Mutating a minibinder against a ParD family antitoxin

The target was a type II toxin-antitoxin system ParD family antitoxin from Cyanobacteriota.

Target sequence: MNITLKPEQEKIVQTLLASGKFKNVDEVIQAALHLLEEDDREYQQWMIETRAKVEEGIASLERGEGIDGETFVNQLLTKFKQAREAQQ

Starting binder: SPLSREERRERLLDFLEELAKAAGEFRSPGLIEEIEELIAFAAQGEGAERVAERRARALVEVVKELAEEYPDDESLQALAEKWEAALERYEAQ

Modelled complex:
């Protein structure tokens, strides 16, 4: 498989080479592909774990073990306010 | 013209807020944990914002898939419907 980089992609590669962290373009590409593989693996694992948590939440609600929705939402709204203010 | 980082972050926080408000009716401890994590990522910076956005989209997909598997669960159906609408609004921006 052969690819031709677009000008904006070439600029990114040259910036990374100028950083001094990579010996050549092959190292840049190999590092990028490795990061993508790790990211995909982490995402797939997170998806599996998250689905299980939601399924357990369904079972827990069927058993009448739900949490107070107002308390839940109020806790998160406080965190949203803090997150928005951190930008200032 | 491209959105600034601050504008992208605000749109993401609005989306997460819609998800959180709808999730209050579902009352799932697992959803609390995930939404809290996404808020924390959205507050951290550019790389973490992208992780939060991707995971928020994935949460909507998980709930939609589970709603198909549990068609008689009215709370789950309502959650999936509200979250799908929230995602559509987010993507329309």
């Amino acid at each position: 498989m052969n690819i031709t980089l677009k000008p904006e992609q070439e600029k990114i590669v040259q910036t990374l080479l100028a950083s001094g962290k990579f010996k050549n373009v092959d190292e840049v590409i190999q590092a990028a592909l490795h990061l993508l593989e790790e990211d995909d693996r982490e995402y797939q694992q997170w998806m599996i774990e998250t689905r299980a948590k939601v399924e357990e939440g369904i079972a827990s609600l069927e058993r009448g073990e739900g949490i107070d929705g107002e308390t839940f939402v109020n806790q998160l709204l406080t965190k949203f306010k803090q997150a928005r203010e951190a930008q200032q | 013209s491209p959105l600034s980082r601050e504008e992208r972050r605000e749109r993401l926080l609005d989306f997460l807020e819609e998800l959180a408000k709808a999730a209050g009716e579902f009352r799932s401890p697992g959803l609390i944990e995930e939404i809290e994590e996404l808020i924390a990522f959205a507050a951290q910076g550019e790389g973490a914002e992208r992780v939060a956005e991707r995971r928020a989209r994935a949460l909507v997909e998980v709930v939609k898939e589970l709603a198909e598997e549990y068609p008689d669960d009215e709370s789950l159906q309502a959650l999936a419907e509200k979250w799908e609408a929230a995602l559509e609004r987010y993507e329309a921006q």

All structures and binding effects described here were computed rather than measured.

Round 1 made F26→Y/W83→H in the starting binder, the first parent. F26 lay against target I58 and L61, while W83 had no steady target contact. Predicted binding moved neither up nor down, and the parent stayed. Y26 kept target L61 but lost I58, and H83 remained off the interface, suggesting some tolerance at both positions.

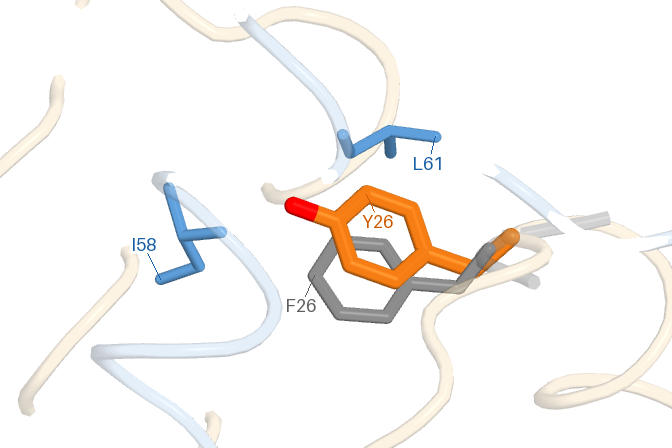
F26→Y beside target I58 and L61, with the old side chain gray, the new one orange and target residues blue. Here and below, any dashes link polar atoms that lie close in one sampled model; some don't hold up in repeat predictions, and the text doesn't count them.

Round 2 tried L13→D/E34→W/L59→R. L13 touched target F80 and R84, E34 met target W46 and T50 and paired with K53, and L59 grazed target W46 and T50. This binder was predicted to underperform the parent. It could not be placed reliably, so contacts offer no explanation, though trading leucines for charges may have disturbed hydrophobic packing.

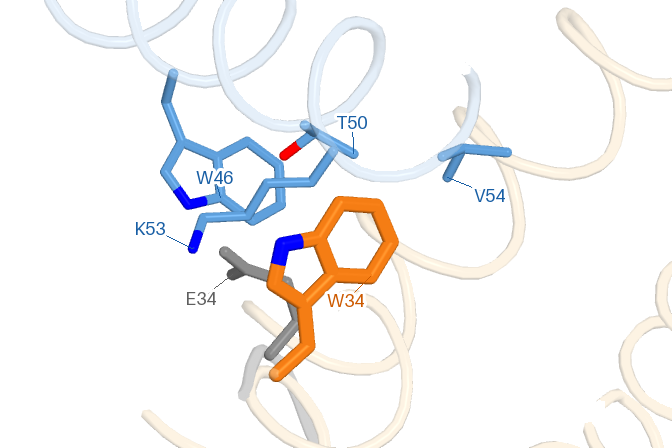
E34→W with target W46, T50, K53 and V54.

Round 3 introduced R27→L/E36→R/A58→I. Loop residue R27 shared a backbone hydrogen bond with target I67, E36 formed a salt bridge with target K79, and A58 sat against target Y43, W46 and M47. The computed change in binding was a decrease, with no dependable pose. Charge repulsion at binder position 36 or crowding at 58 are possible causes.

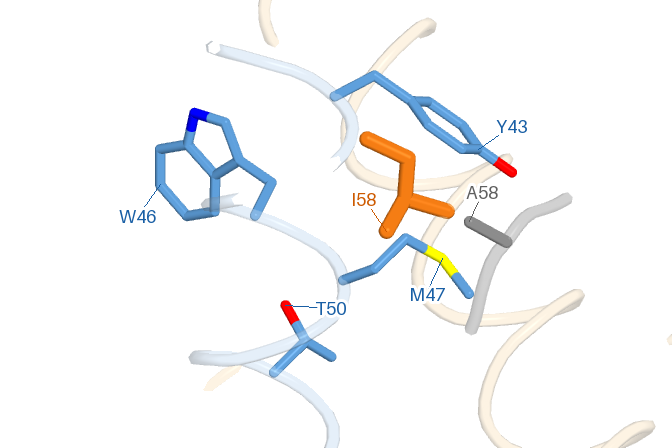
A58→I with target Y43, W46, M47 and T50.

Round 4 made E37→K/E69→D. E37 had no steady partner, while E69, on helix 3, paired with target R51 near the like-charged E55. Modelled binding stayed about level, and neither mutation was kept. K37 lay near positively charged target K53, and the shorter D69 lost contact. Losing an attraction and a repulsion together may have evened out.

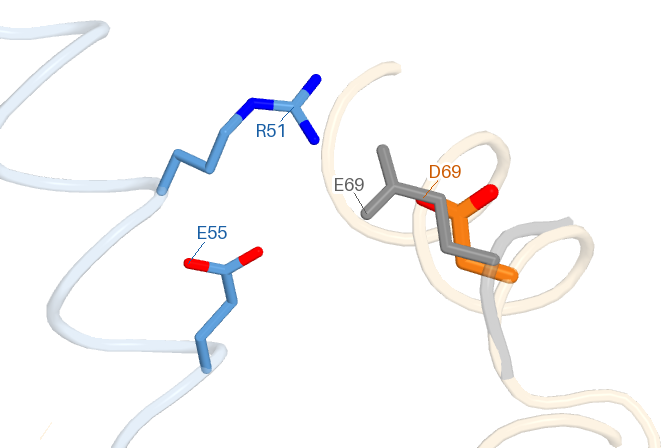
E69→D with target R51 and E55.

Round 5 tested L13→V/R27→I/E65→D. L13 rested on target F80 and R84, R27 held target I67, and E65 paired with target R51. With these in place, the binder was expected to fall short of the parent. No trustworthy pose emerged, so lost reach at binder positions 13 and 65 is only a guess.

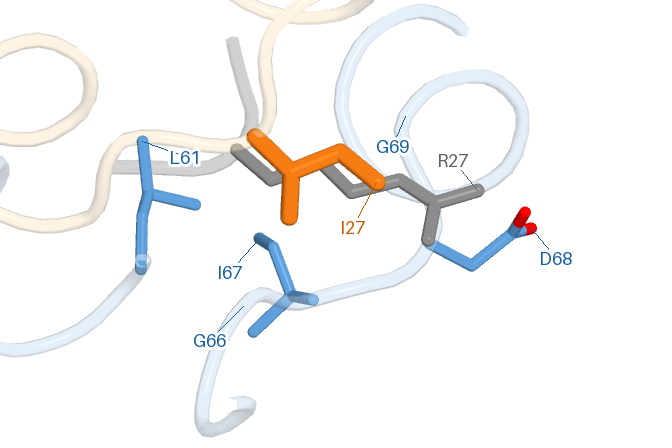
R27→I with target L61 and G66 through G69.

Round 6 combined F26→Y/I32→L/Y70→R. F26 touched target I58 and L61, I32 on helix 2 touched target F72, and loop residue Y70 touched target I58. Per the model, binding moved upward, and this became the parent. L32 reached target I67 as well as F72, Y26 kept target L61, and R70 kept target I58. Leucine may have fitted better, and arginine may have suited nearby acidic target E62, but neither was tested alone.

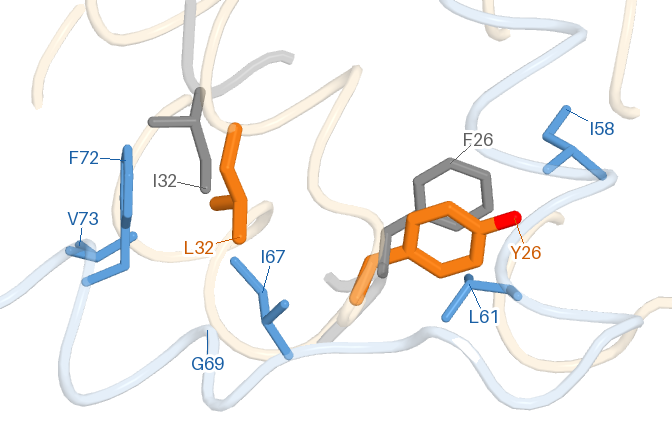
I32→L and F26→Y with target I58, L61, I67 and F72.

Round 7 made P29→A/G30→I at the start of helix 2. P29 leaned on target I67, and G30 only brushed target G57. The binder was predicted to outperform the parent, and both mutations were carried forward. A29 retained target I67, I30 spread across target K53, E56 and G57, and binder L31 and V63 gained target V54. Isoleucine plausibly covered surface left open where two glycines, both lacking side chains, had faced each other, although A29 may have contributed.

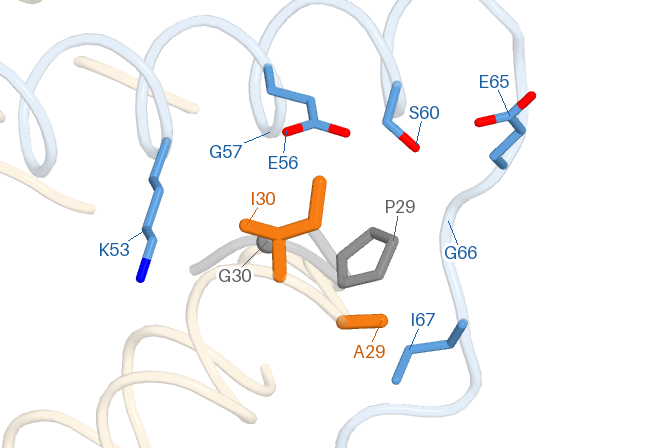
G30→I and P29→A with target K53, E56, G57 and I67.

Round 8 tried E17→M/E36→W. E17, on helix 1, touched target L77 and paired with R84; E36 touched target L76 and F80 and paired with K79. The predicted effect was a decrease in binding. M17 lay on target L77 and F80, and W36 on target L76 and K79. The nonpolar contacts apparently did not repay the lost salt bridges.

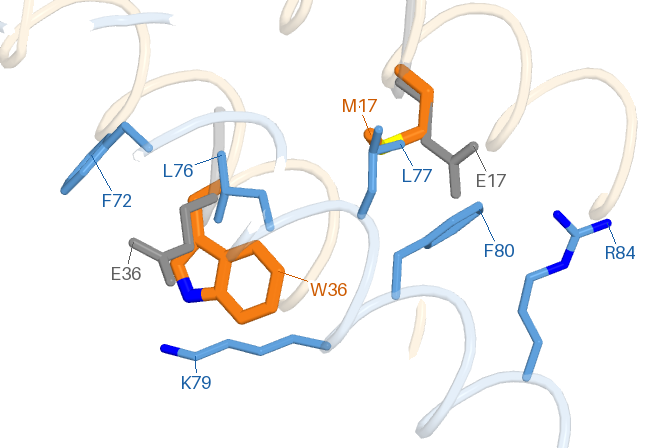
E36→W and E17→M with target L76, L77, K79, F80 and R84.

Round 9 introduced R27→V/R55→S/R70→N. R27 gripped the target loop at G66 and I67, R55 touched target W46, and R70 touched target I58. Modelled binding moved downward. V27 kept only the bond between backbones, S55 still met target W46, and N70 lost contact. The long arginine side chains may have been supplying useful packing as well as charge.

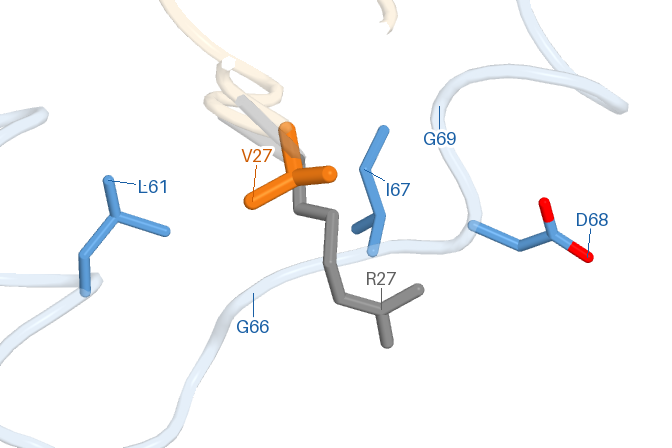
R27→V with target L61, G66, I67 and D68.

Round 10 tested E25→P/Y26→G/A29→E. E25 had no steady target contact, Y26 covered target L61, and A29 met target I67. This binder was predicted to do worse than the parent. E29 kept its contact, but G26 scarcely reached target L61, and binder I30 lost target E56 and G57. Besides the loss of a ring, proline and glycine may have unsettled the end of helix 1.

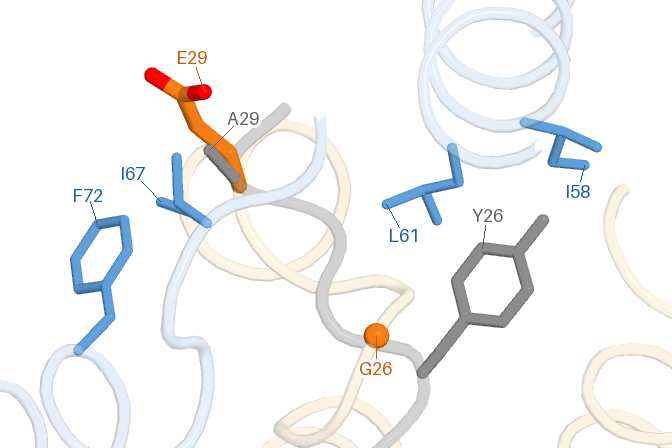
A29→E and Y26→G with target I58, L61, I67 and F72.

Round 11 made E17→W/L38→F/R54→K. E17 touched target L77 and paired with R84, L38 had no steady partner, and R54 paired with target D39 and touched Y43. The computed change in binding was an increase, giving a new parent. W17 covered target L76, L77 and F80, F38 reached target W46, and K54 kept the salt bridge. A broad ring on that hydrophobic patch may have outweighed the loss of pairing between target R84 and binder positions 14 and 17, though the mutations were not separated.

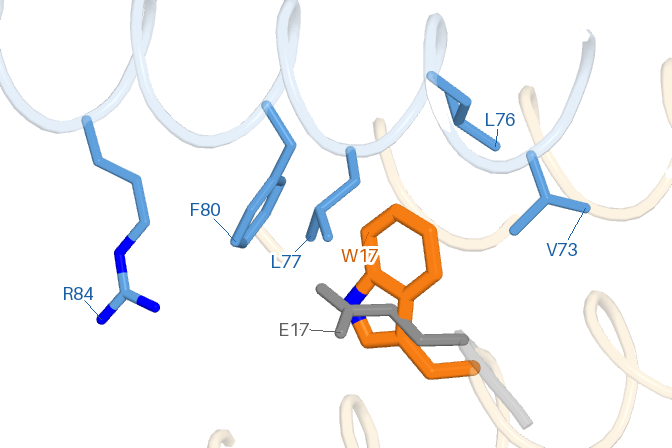
E17→W with target L76, L77, F80 and R84.

Round 12 tried I30→R/E36→W. I30 lay across target K53, E56 and G57, while E36 touched target L76 and paired with K79. The binder was predicted to underperform the parent by a wide margin. R30 exchanged its packing for a salt bridge with target E56, and W36 lay on target L76, K79 and F80 without a charge pair. The new bridge was probably a poor substitute for a close fit and the old bridge.

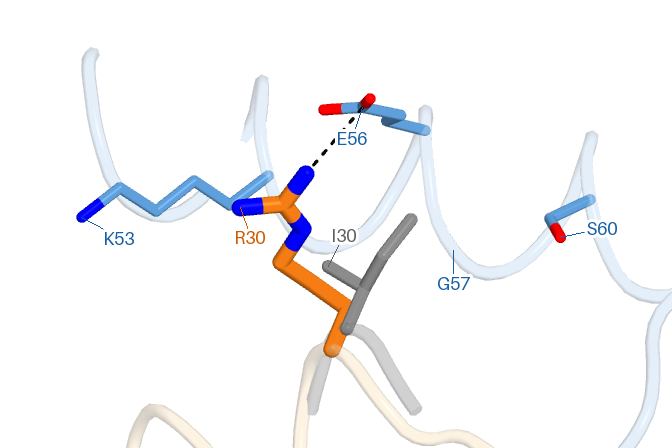
I30→R with target K53, E56, G57 and S60.

Round 13 combined V63→L/W83→H. V63, on helix 3, touched target V54, and W83, on helix 4, had no steady target contact. Per the model, binding rose, and both mutations were kept. L63 still met target V54, H83 stayed off the interface, and binder R57 and A58 gained backbone hydrogen bonds to target Y43. Since W83→H was part of an earlier neutral pair, leucine adjusting the seating of helix 3 is the likelier, though unproven, explanation.

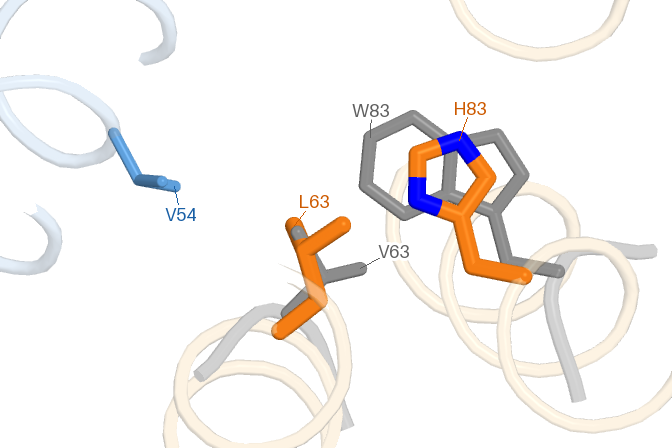
V63→L and W83→H, shown with target V54.

Round 14 introduced E36→F/E65→M/E69→D. E36 paired with target K79, and both E65 and E69 with target R51. The predicted result was a decrease in binding. F36 found target V73, L76 and L77, but M65 and D69 only skimmed target R51. Removing the partners of these basic target residues probably cost more than the ring returned.

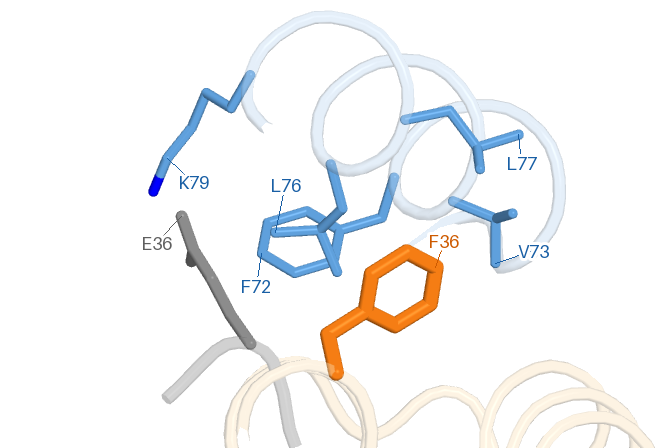
E36→F with target V73, L76, L77 and K79.

Round 15 tested W17→H/I30→N/L76→Y. W17 covered target L76, L77 and F80, I30 covered target K53, E56 and G57, and the binder's own L76 touched target I58. Modelled binding fell sharply. H17 lost target L76, N30 hydrogen-bonded to the backbone of target K53 but lost E56, and Y76 kept target I58. More polar side chains at binder positions 17 and 30 likely packed less well and were costlier to take out of water.

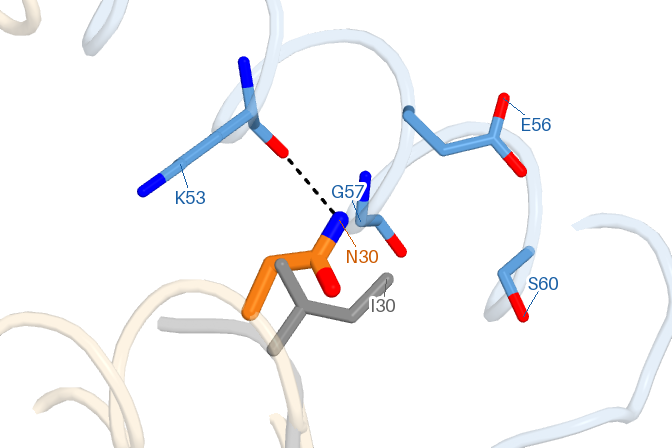
I30→N with target K53, E56, G57 and S60.

Round 16 made E36→M/L63→V. E36 touched target L76 and paired with K79, and L63 sat on target V54. With both in place, the binder was predicted to trail the parent. M36 touched target K79 with no charge to offer, and V63 kept target V54 while binder L31 lost it. Either the missing salt bridge or the return to the smaller valine could have been responsible.

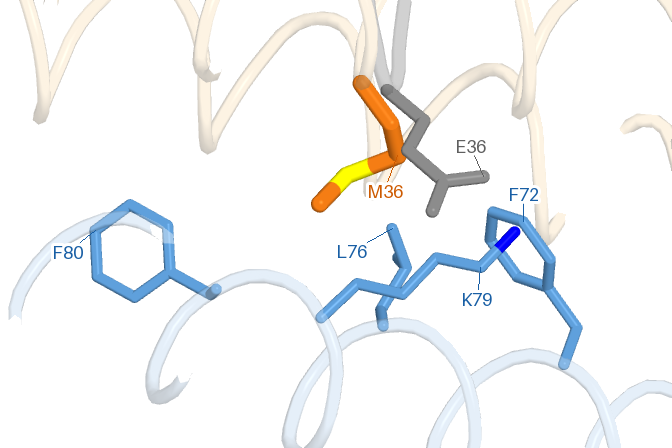
E36→M with target F72, L76, K79 and F80.

Round 17 tried A20→V/Y26→F/L32→Y. A20 grazed target V73, Y26 touched target L61, and L32 touched target F72. The computed change in binding was a large decrease. Yet V20 met target V73 and L76, F26 regained target I58, and Y32 spread over target I67, G69, F72 and V73. These added contacts do not explain the result; the larger side chains at binder positions 20 and 32 may have crowded the site.

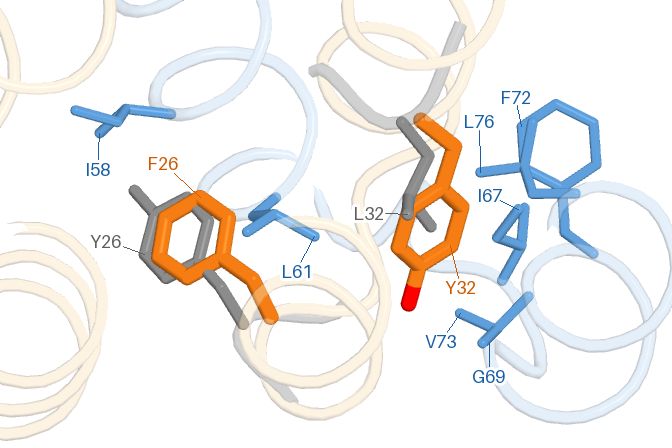
L32→Y and Y26→F with target I58, L61, I67, G69, F72 and V73.

Round 18 combined E10→Y/I39→Y. E10 paired with target R84, and I39 rested on target F80. Predicted binding moved downward. Y10 lay against target R84 with a hydrogen bond in place of the salt bridge, Y39 reached target K79, F80 and A83, and binder W17 lost target L76. The lost charge pair or the disturbed tryptophan may have outweighed the gains.

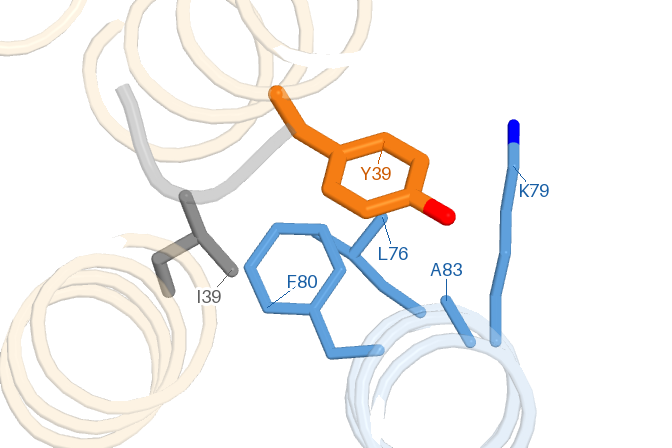
I39→Y with target L76, K79, F80 and A83.

Round 19 made A58→F/L59→M on helix 3. A58 nestled against target Y43, W46 and M47, and L59 touched target T50. The binder was predicted to underperform the parent. F58 added target T50 but lost the backbone hydrogen bond to target Y43, and M59 made only glancing contact. The ring may have pushed the helices apart, consistent with the earlier decline when A58→I was among the mutations.

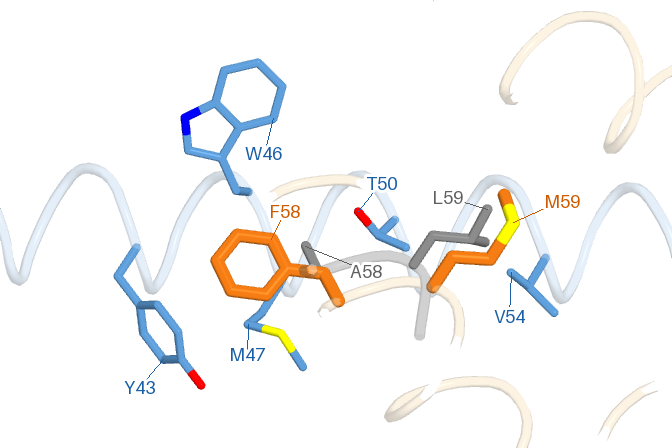
A58→F and L59→M with target Y43, W46, M47, T50 and V54.

The best design was the parent from round 13, predicted to bind far better than the start and modelled with a confident interface. It carried E17→W/F26→Y/P29→A/G30→I/I32→L/L38→F/R54→K/V63→L/Y70→R/W83→H.

Final binder: SPLSREERRERLLDFLWELAKAAGEYRSAILLEEIEEFIAFAAQGEGAERVAEKRARALVEVLKELAEERPDDESLQALAEKHEAALERYEAQ

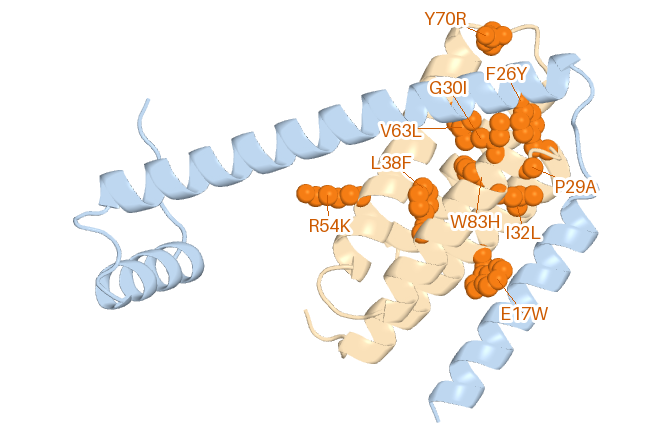
The final complex, with the target pale blue, the binder pale orange and side chains that differ from the start as orange spheres.

The predictions favor well-fitted nonpolar side chains along this target's helices: tryptophan at binder position 17 over target L76, L77 and F80, isoleucine at 30 against target G57, leucine at 32 on target F72, and leucine at 63 on target V54. They also favor keeping an aromatic ring at binder position 26 for target L61, arginine at 27 along the target loop at I67, and a small alanine at 58 against target Y43, W46 and M47. Around that core, the preferred design matched charges, pairing binder E10 with target R84, E36 with target K79, K54 with target D39 and E42, E65 and E69 with target R51, and R70 with target E62.

The predictions disfavor polar or charged residues at binder position 30, extra bulk at 58, tyrosine at 32, and replacement of E36, which accompanied a decline every time. Because mutations came in groups, these preferences remain inferences. Added contact alone was a poor guide to predicted binding, particularly where a larger side chain disturbed an existing fit.